Q: The target is a BolA-like protein from Trebouxiophyceae: MVSEEDVREAIAAHLSDAEVNVTDISNGCSTSYRPGSLPTNRCGTGFEVQVVAQAFEGKRLLERHKLVNAALKDIMPNIHALSITRAWTPQQAAAA

The starting design is an 84-residue minibinder: SREELLRLLLGLVQLIRNLIKEIAQGSRQRIEFKIEVGKRSVNVKIKAEEYSQDIRDMMEDVRKEYGKKGVTVNFKVIEIPKSQ

Structure prediction before any mutation:
């Protein structure tokens, strides 16, 4: 089972000096039992993340999200849902 | 392969959801969206309070990136009334 700390550590390992906030959002799961679909919604496997990293400097939003997804590549098979709600440079975070 | 295509399409859907959510949070606007997946295409309907440059940039970047991979991404944006 993937924990919030596992997600944070994976991001930090790939995005040096990143400030990472991770929240398990599985409590709001609405498990979907649609006919003919794979059972894809499982409680305990959904996370929301906010990342502040210097590596985002000069990158557009798509590239920032790709960096976060790449950092989580090794644990992604165990994660059912990942919500990235903030991908900021340190400068952006300081101005907030 | 078909399995690789399905993984690509699933990853694309998740990426689009994440991008739209960050744009909505950053601009403090309500954005509603629906995503429909075809065999080699993804159709996204977006209802946004403000049709911003961030939305336009996201659409251009996603369409270009996945077009290179043989997946057509179609966007339709409808501007909706702003909340008070």

Where do they meet?

A: The target offers a helical patch (Leu61, Leu62, His65, Lys66), the neighbouring loop residue Arg60, and a mostly strand stretch from Leu82 to Trp88. The binder's first helix lies against the patch and the strand, while acidic residues on its second helix face Arg60 and Lys66. All structures and binding changes here are computed, not measured in the lab.

Q: Is binding gained or reduced with L15F?

A: Reduced, by prediction. Binder Leu15, in the first helix, rests on target Leu62 and His65. With phenylalanine there is no reliable binding pose, perhaps because the rigid ring fits that space poorly.

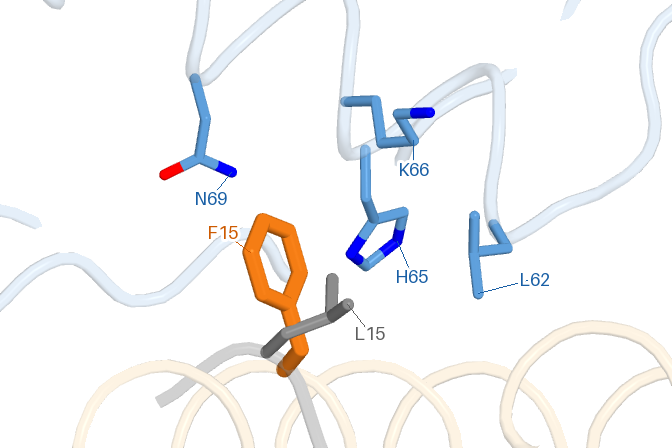
L15F beside target Leu62 and His65, with the old side chain gray, the new one orange and target residues blue. Here and below, any dashes link polar atoms that lie close in one sampled model; the discussion ignores those that don't recur across predictions.

Q: Evaluate the effect of D57E on affinity.

A: No discernible effect is predicted. In the binder's second helix, Asp57 lies against target Arg60 and forms a salt bridge with it. The longer glutamate does both too.

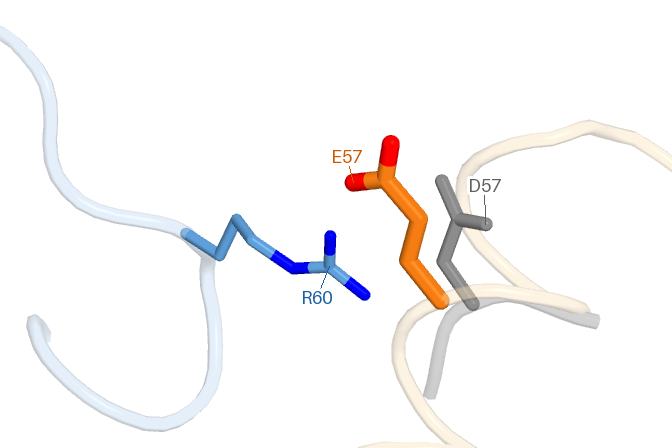
D57E with target Arg60.

Q: Does K21R/R56K make the binder bind better?

A: No, predicted binding stays about the same. These binder positions, one in each helix, keep their positive charge, and neither touches the target consistently before or after.

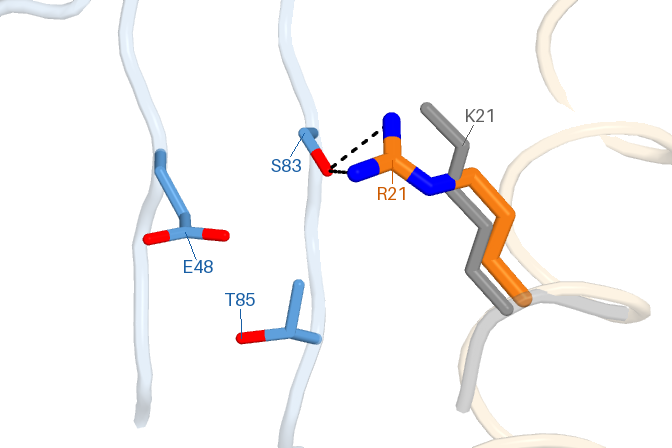
K21R with target Glu48, Ser83 and Thr85.

Q: Is binding gained or reduced with L15K?

A: The prediction is reduced binding. Lysine replaces the leucine that covers target Leu62 and His65, and the binder cannot be placed with confidence. Burying a charge there is probably costly. With the phenylalanine result, this suggests that both shape and hydrophobicity matter.

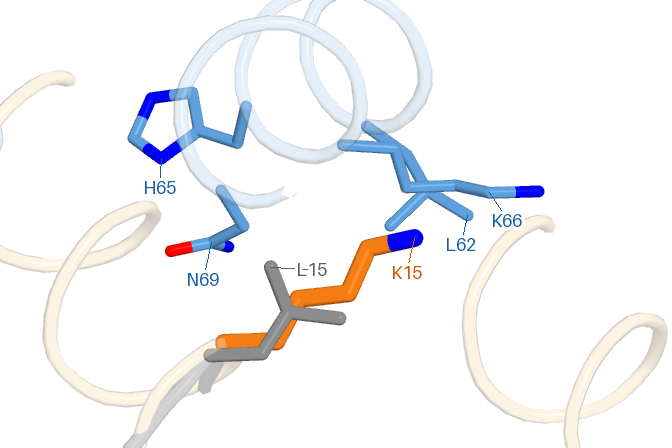
L15K with target Leu62, His65 and Lys66.

Q: Evaluate the effect of E65K.

A: Predicted affinity decreases. Binder Glu65, in the second helix, forms a salt bridge with target Lys66. The mutant's pose is uncertain, but replacing that attraction with like charges is a plausible cause.

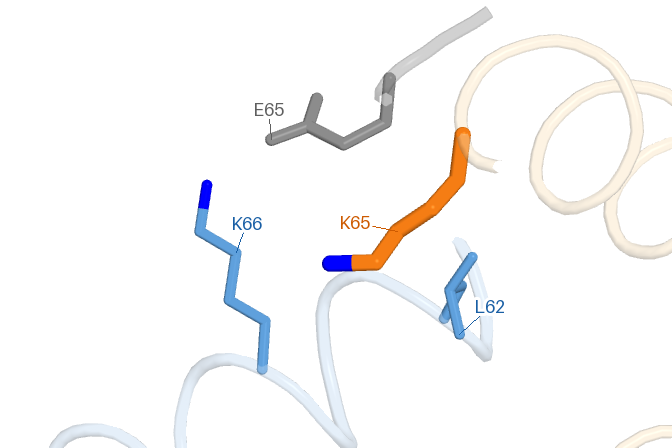
E65K with target Leu62 and Lys66.

Q: Does N18Y improve binding?

A: No, it is predicted to bind worse. Binder Asn18 sits in the first helix against target Ser83 and Ile84. Tyrosine gives no dependable pose and may be too bulky so close to the strand.

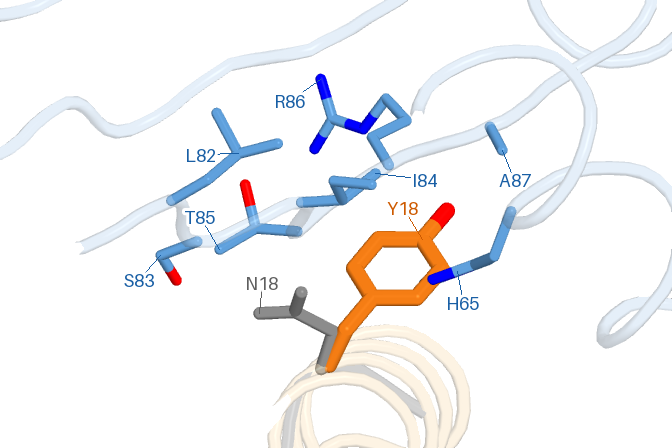
N18Y with target His65 and the stretch from Leu82 to Ala87.

Q: Is binding gained or reduced with L19M?

A: Gained, in the prediction. At this first-helix position, methionine touches the same target residues as leucine: Leu61, Leu62 and His65. Binder Leu15 also gains contact with target Lys66, and binder Asp61 with target Arg60. The flexible, unbranched side chain may let the surfaces settle together better. This mutant becomes the current lead.

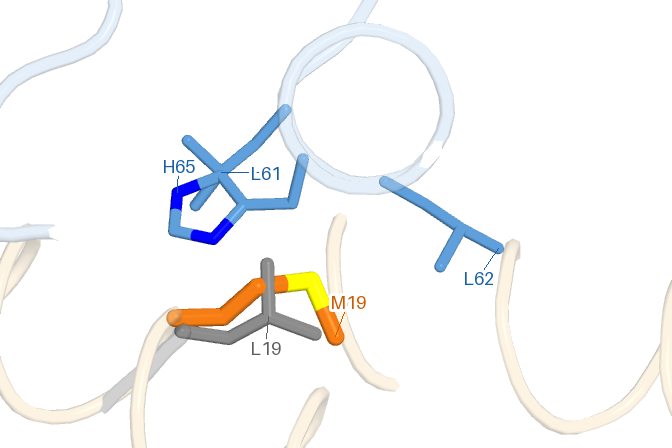
L19M with target Leu61, Leu62 and His65.

Q: Evaluate the effect of Q25K.

A: There is no discernible effect on computed affinity. Binder Gln25, late in the first helix, only grazes target Thr85 and Arg86. Lysine puts a like charge near Arg86, but there is apparently little interaction to lose.

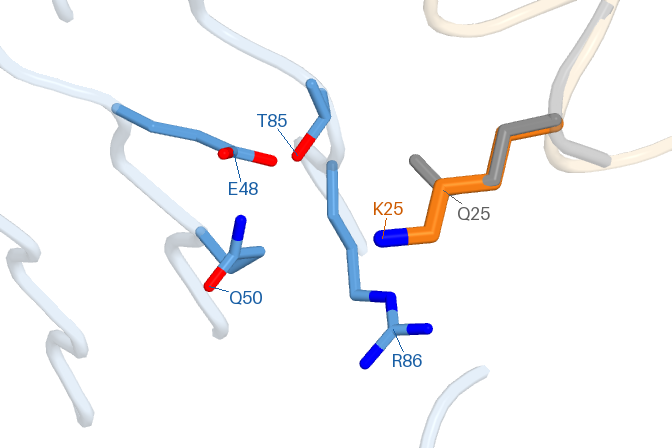
Q25K with target Thr85 and Arg86.

Q: Does E65P make it bind better?

A: No, it is predicted to bind far worse. In the current lead, binder Glu65 rests on target Leu62 and pairs with Lys66. No trustworthy pose emerges with proline, which removes the charge and probably distorts the helix as well.

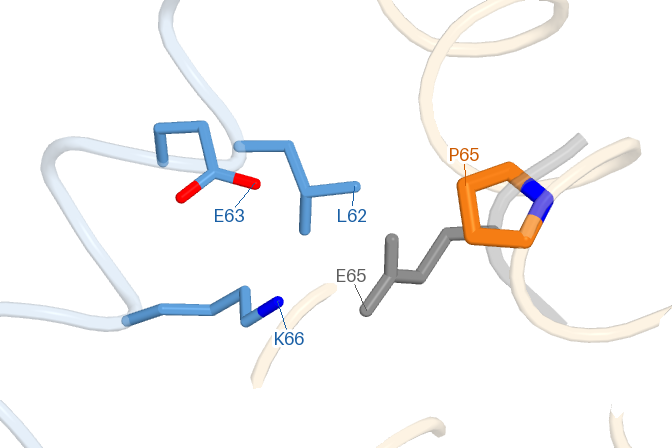
E65P with target Leu62, Glu63 and Lys66.

Q: Is binding gained or reduced with D61G?

A: Neither; predicted binding is essentially unchanged. Binder Asp61, in the second helix, contacts target Leu62 and forms a salt bridge with Arg60. Glycine merely brushes Leu62, and some first-helix contacts rearrange. The bridge seems dispensable, possibly because binder Asp57 also engages Arg60.

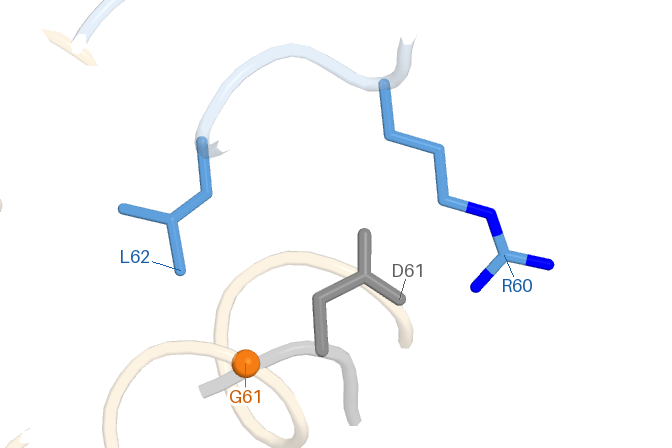
D61G with target Arg60 and Leu62.

Q: Evaluate the effect of R17K/Q25E.

A: Predicted affinity increases greatly. Binder position 17, in the first helix, makes no lasting target contact as either residue. Where Gln25 hardly reached the target, Glu25 forms a salt bridge with target Arg86 and leans on Trp88. That charge pair is the likelier explanation, though the substitutions arrive together. Both carry forward in the current lead.

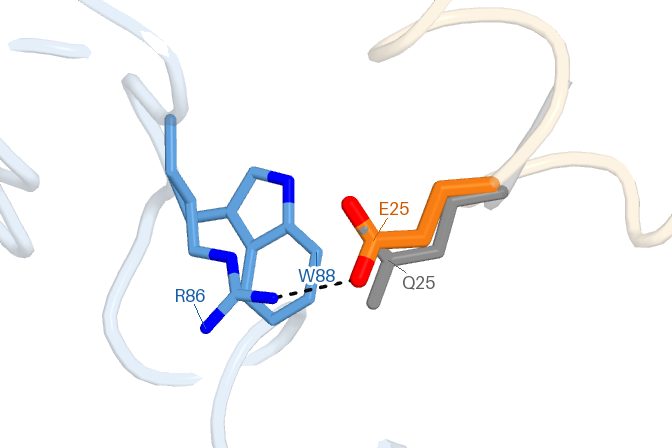
Q25E with target Arg86 and Trp88.

Q: Does E25W improve binding?

A: No, computed binding is far weaker. Tryptophan still lies against target Arg86 and Trp88, but it cannot form the salt bridge. This suggests that the glutamate's charge matters more than covering that surface.

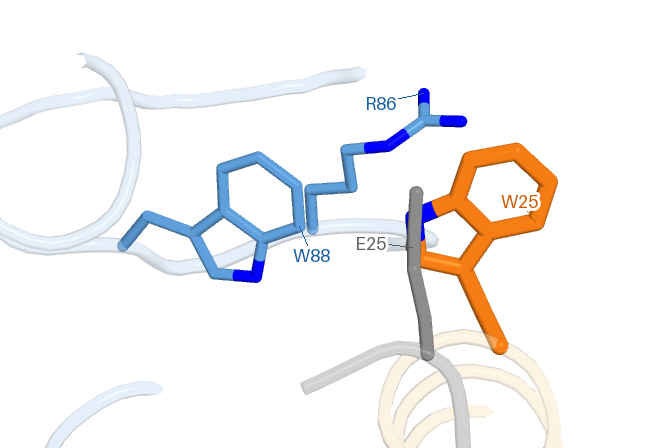
E25W with target Arg86 and Trp88.

Q: Is binding gained or reduced with R7I?

A: Reduced, as modelled. Binder Arg7, early in the first helix, scarcely touches target Ile79, and isoleucine makes no consistent contact. Elsewhere, binder Leu15 shifts from target Leu62 to Lys66, and binder Glu25 leaves target Trp88. The contacts at position 7 itself don't explain the drop.

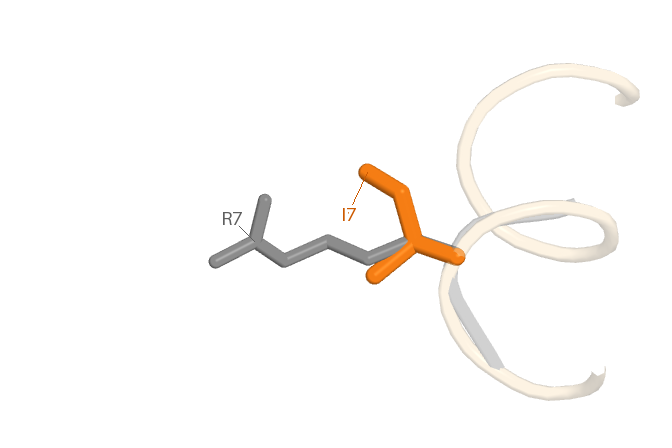
R7I, with no target residue close enough to be drawn.

Q: Evaluate the effect of N18S.

A: Affinity is expected to decrease. In the current lead, binder Asn18 hydrogen-bonds to target Ser83 and the backbone of Ile84. Serine touches target His65 and Ile84 but makes neither bond, and the salt bridge from binder Glu60 to target Arg60 also goes. Asparagine seems to have the right reach, with serine too short and tyrosine too large.

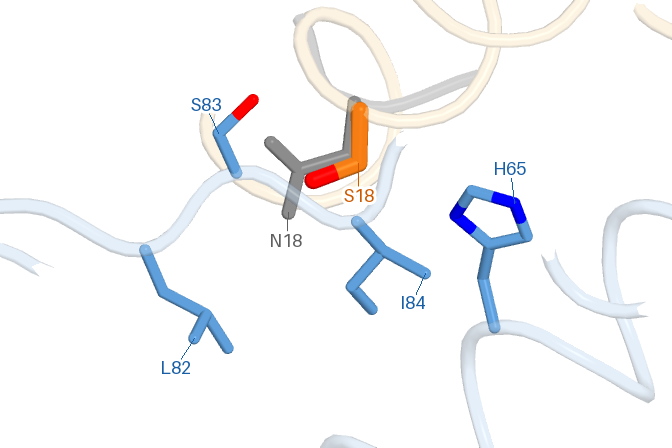
N18S with target His65, Ser83 and Ile84.

Q: Does E22D/D61K make it bind better?

A: No, the prediction is far worse binding. Binder Glu22, in the first helix, hydrogen-bonds to target His65 and the backbone of Ala87, while binder Asp61 pairs with target Arg60. The mutant has no convincing pose. Aspartate may miss those bonds, and lysine may repel Arg60, but their effects can't be separated.

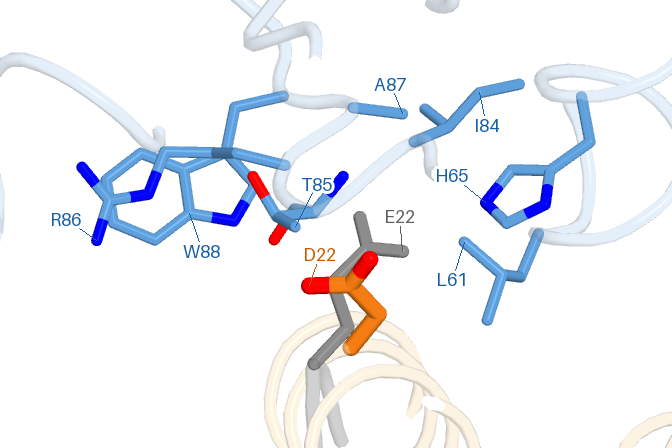
E22D with target His65, Ala87 and their neighbours.

Q: Is binding gained or reduced with E22T?

A: A gain is predicted. Like glutamate, threonine touches target Leu61 and Thr85 and hydrogen-bonds to His65, but its backbone partner is target Ile84 instead of Ala87. Binder Asn18 trades its bond to target Ser83 for one to the Leu82 backbone. A compact, uncharged residue that can both pack and hydrogen-bond may suit this spot between helix and strand. The current lead now includes Thr22.

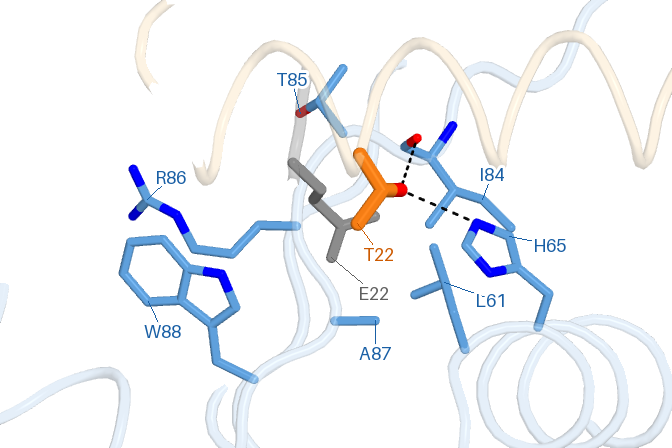
E22T with target Leu61, His65, Ile84, Thr85 and Ala87.

Q: Evaluate the effect of K21L/T22L.

A: Computed affinity decreases. In the current lead, binder Lys21 hydrogen-bonds to target Ser83, which Leu21 only skims. Leu22 lies along target Ile84 to Ala87 without threonine's bonds to His65 and Ile84. Binder Asn18 also loses its bond to target Leu82. The missing hydrogen bonds probably matter, though neither substitution can be singled out.

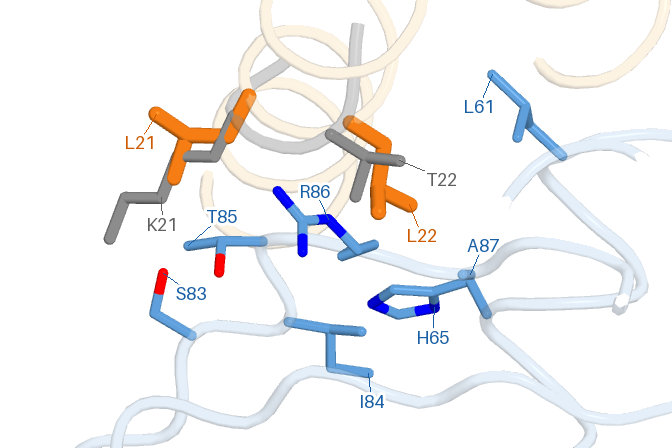
K21L/T22L with target His65, Ser83, Ile84 and Thr85.

Q: Does D57E improve binding in the current lead?

A: No, modelled binding stays about the same. Glutamate again keeps aspartate's packing and salt bridge with target Arg60, so either length appears to serve.

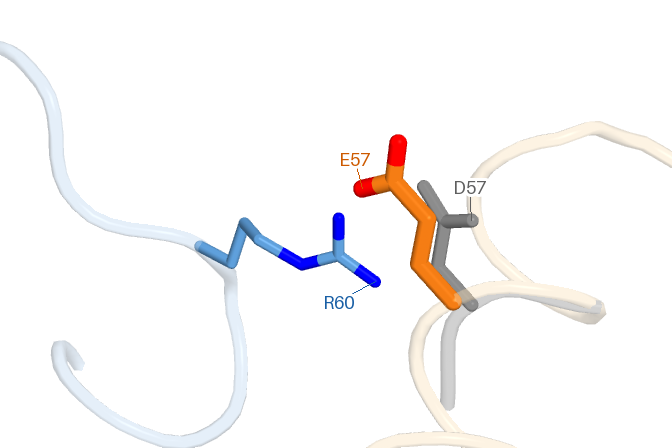
D57E beside target Arg60.

Q: Is binding gained or reduced with E25R/R28L?

A: Greatly reduced, by prediction. Binder Arg25 still touches target Thr85, but it pairs with target Glu48 in place of glutamate's bridge to Arg86. Binder Arg28, in a loop, just reaches target Ala96, and leucine has no stable contact. Losing the Arg86 bridge is the likelier cause, as it fits the tryptophan result, but the loop substitution could contribute.

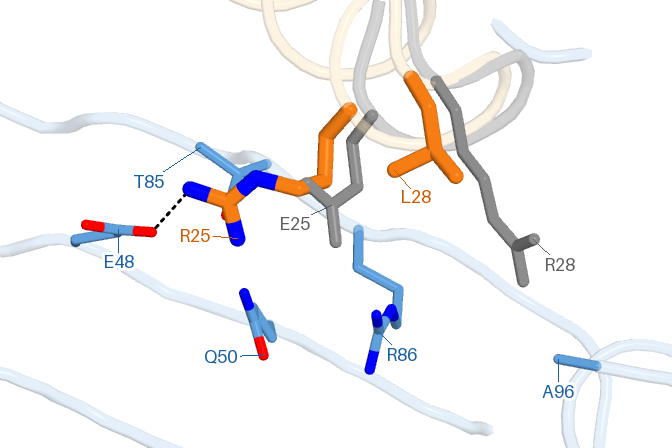
E25R/R28L with target Glu48, Thr85, Arg86 and Ala96.

Q: Which design comes out best overall?

A: The one carrying R17K/L19M/E22T/Q25E, which has a confidently modelled interface and is predicted to bind far better than the start.

Its sequence is: SREELLRLLLGLVQLIKNMIKTIAEGSRQRIEFKIEVGKRSVNVKIKAEEYSQDIRDMMEDVRKEYGKKGVTVNFKVIEIPKSQ

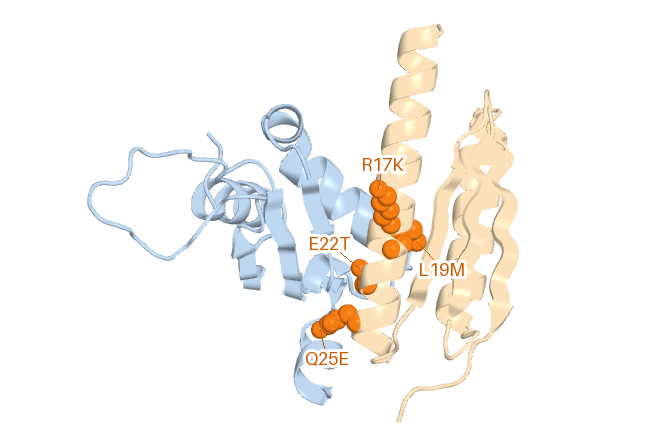
The final complex, with the target pale blue, the binder pale orange and the side chains that differ from the start as orange spheres.

Q: What does this target want from a binder?

A: Over target Leu61, Leu62 and His65, the predictions favor aliphatic side chains: leucine at binder position 15, rather than phenylalanine or lysine, and methionine at 19. Along the target's strand they favor modestly sized hydrogen-bonding residues, with binder Asn18 reaching the backbone of Leu82 and Ile84, and binder Thr22 linking His65 and Ile84.

They also favor acids facing the target's positive charges: binder Glu25 at Arg86 and binder Glu65 at Lys66. Target Arg60 seems more forgiving, since either acid serves at binder position 57 and the one at 61 can give way to glycine.

The predictions argue against losing the acid at binder position 25 or 65, putting proline in the second helix, moving to a much larger or smaller residue at 18, or making 21 and 22 both hydrophobic. They also favor keeping binder Arg7 over isoleucine, although it hardly contacts the target.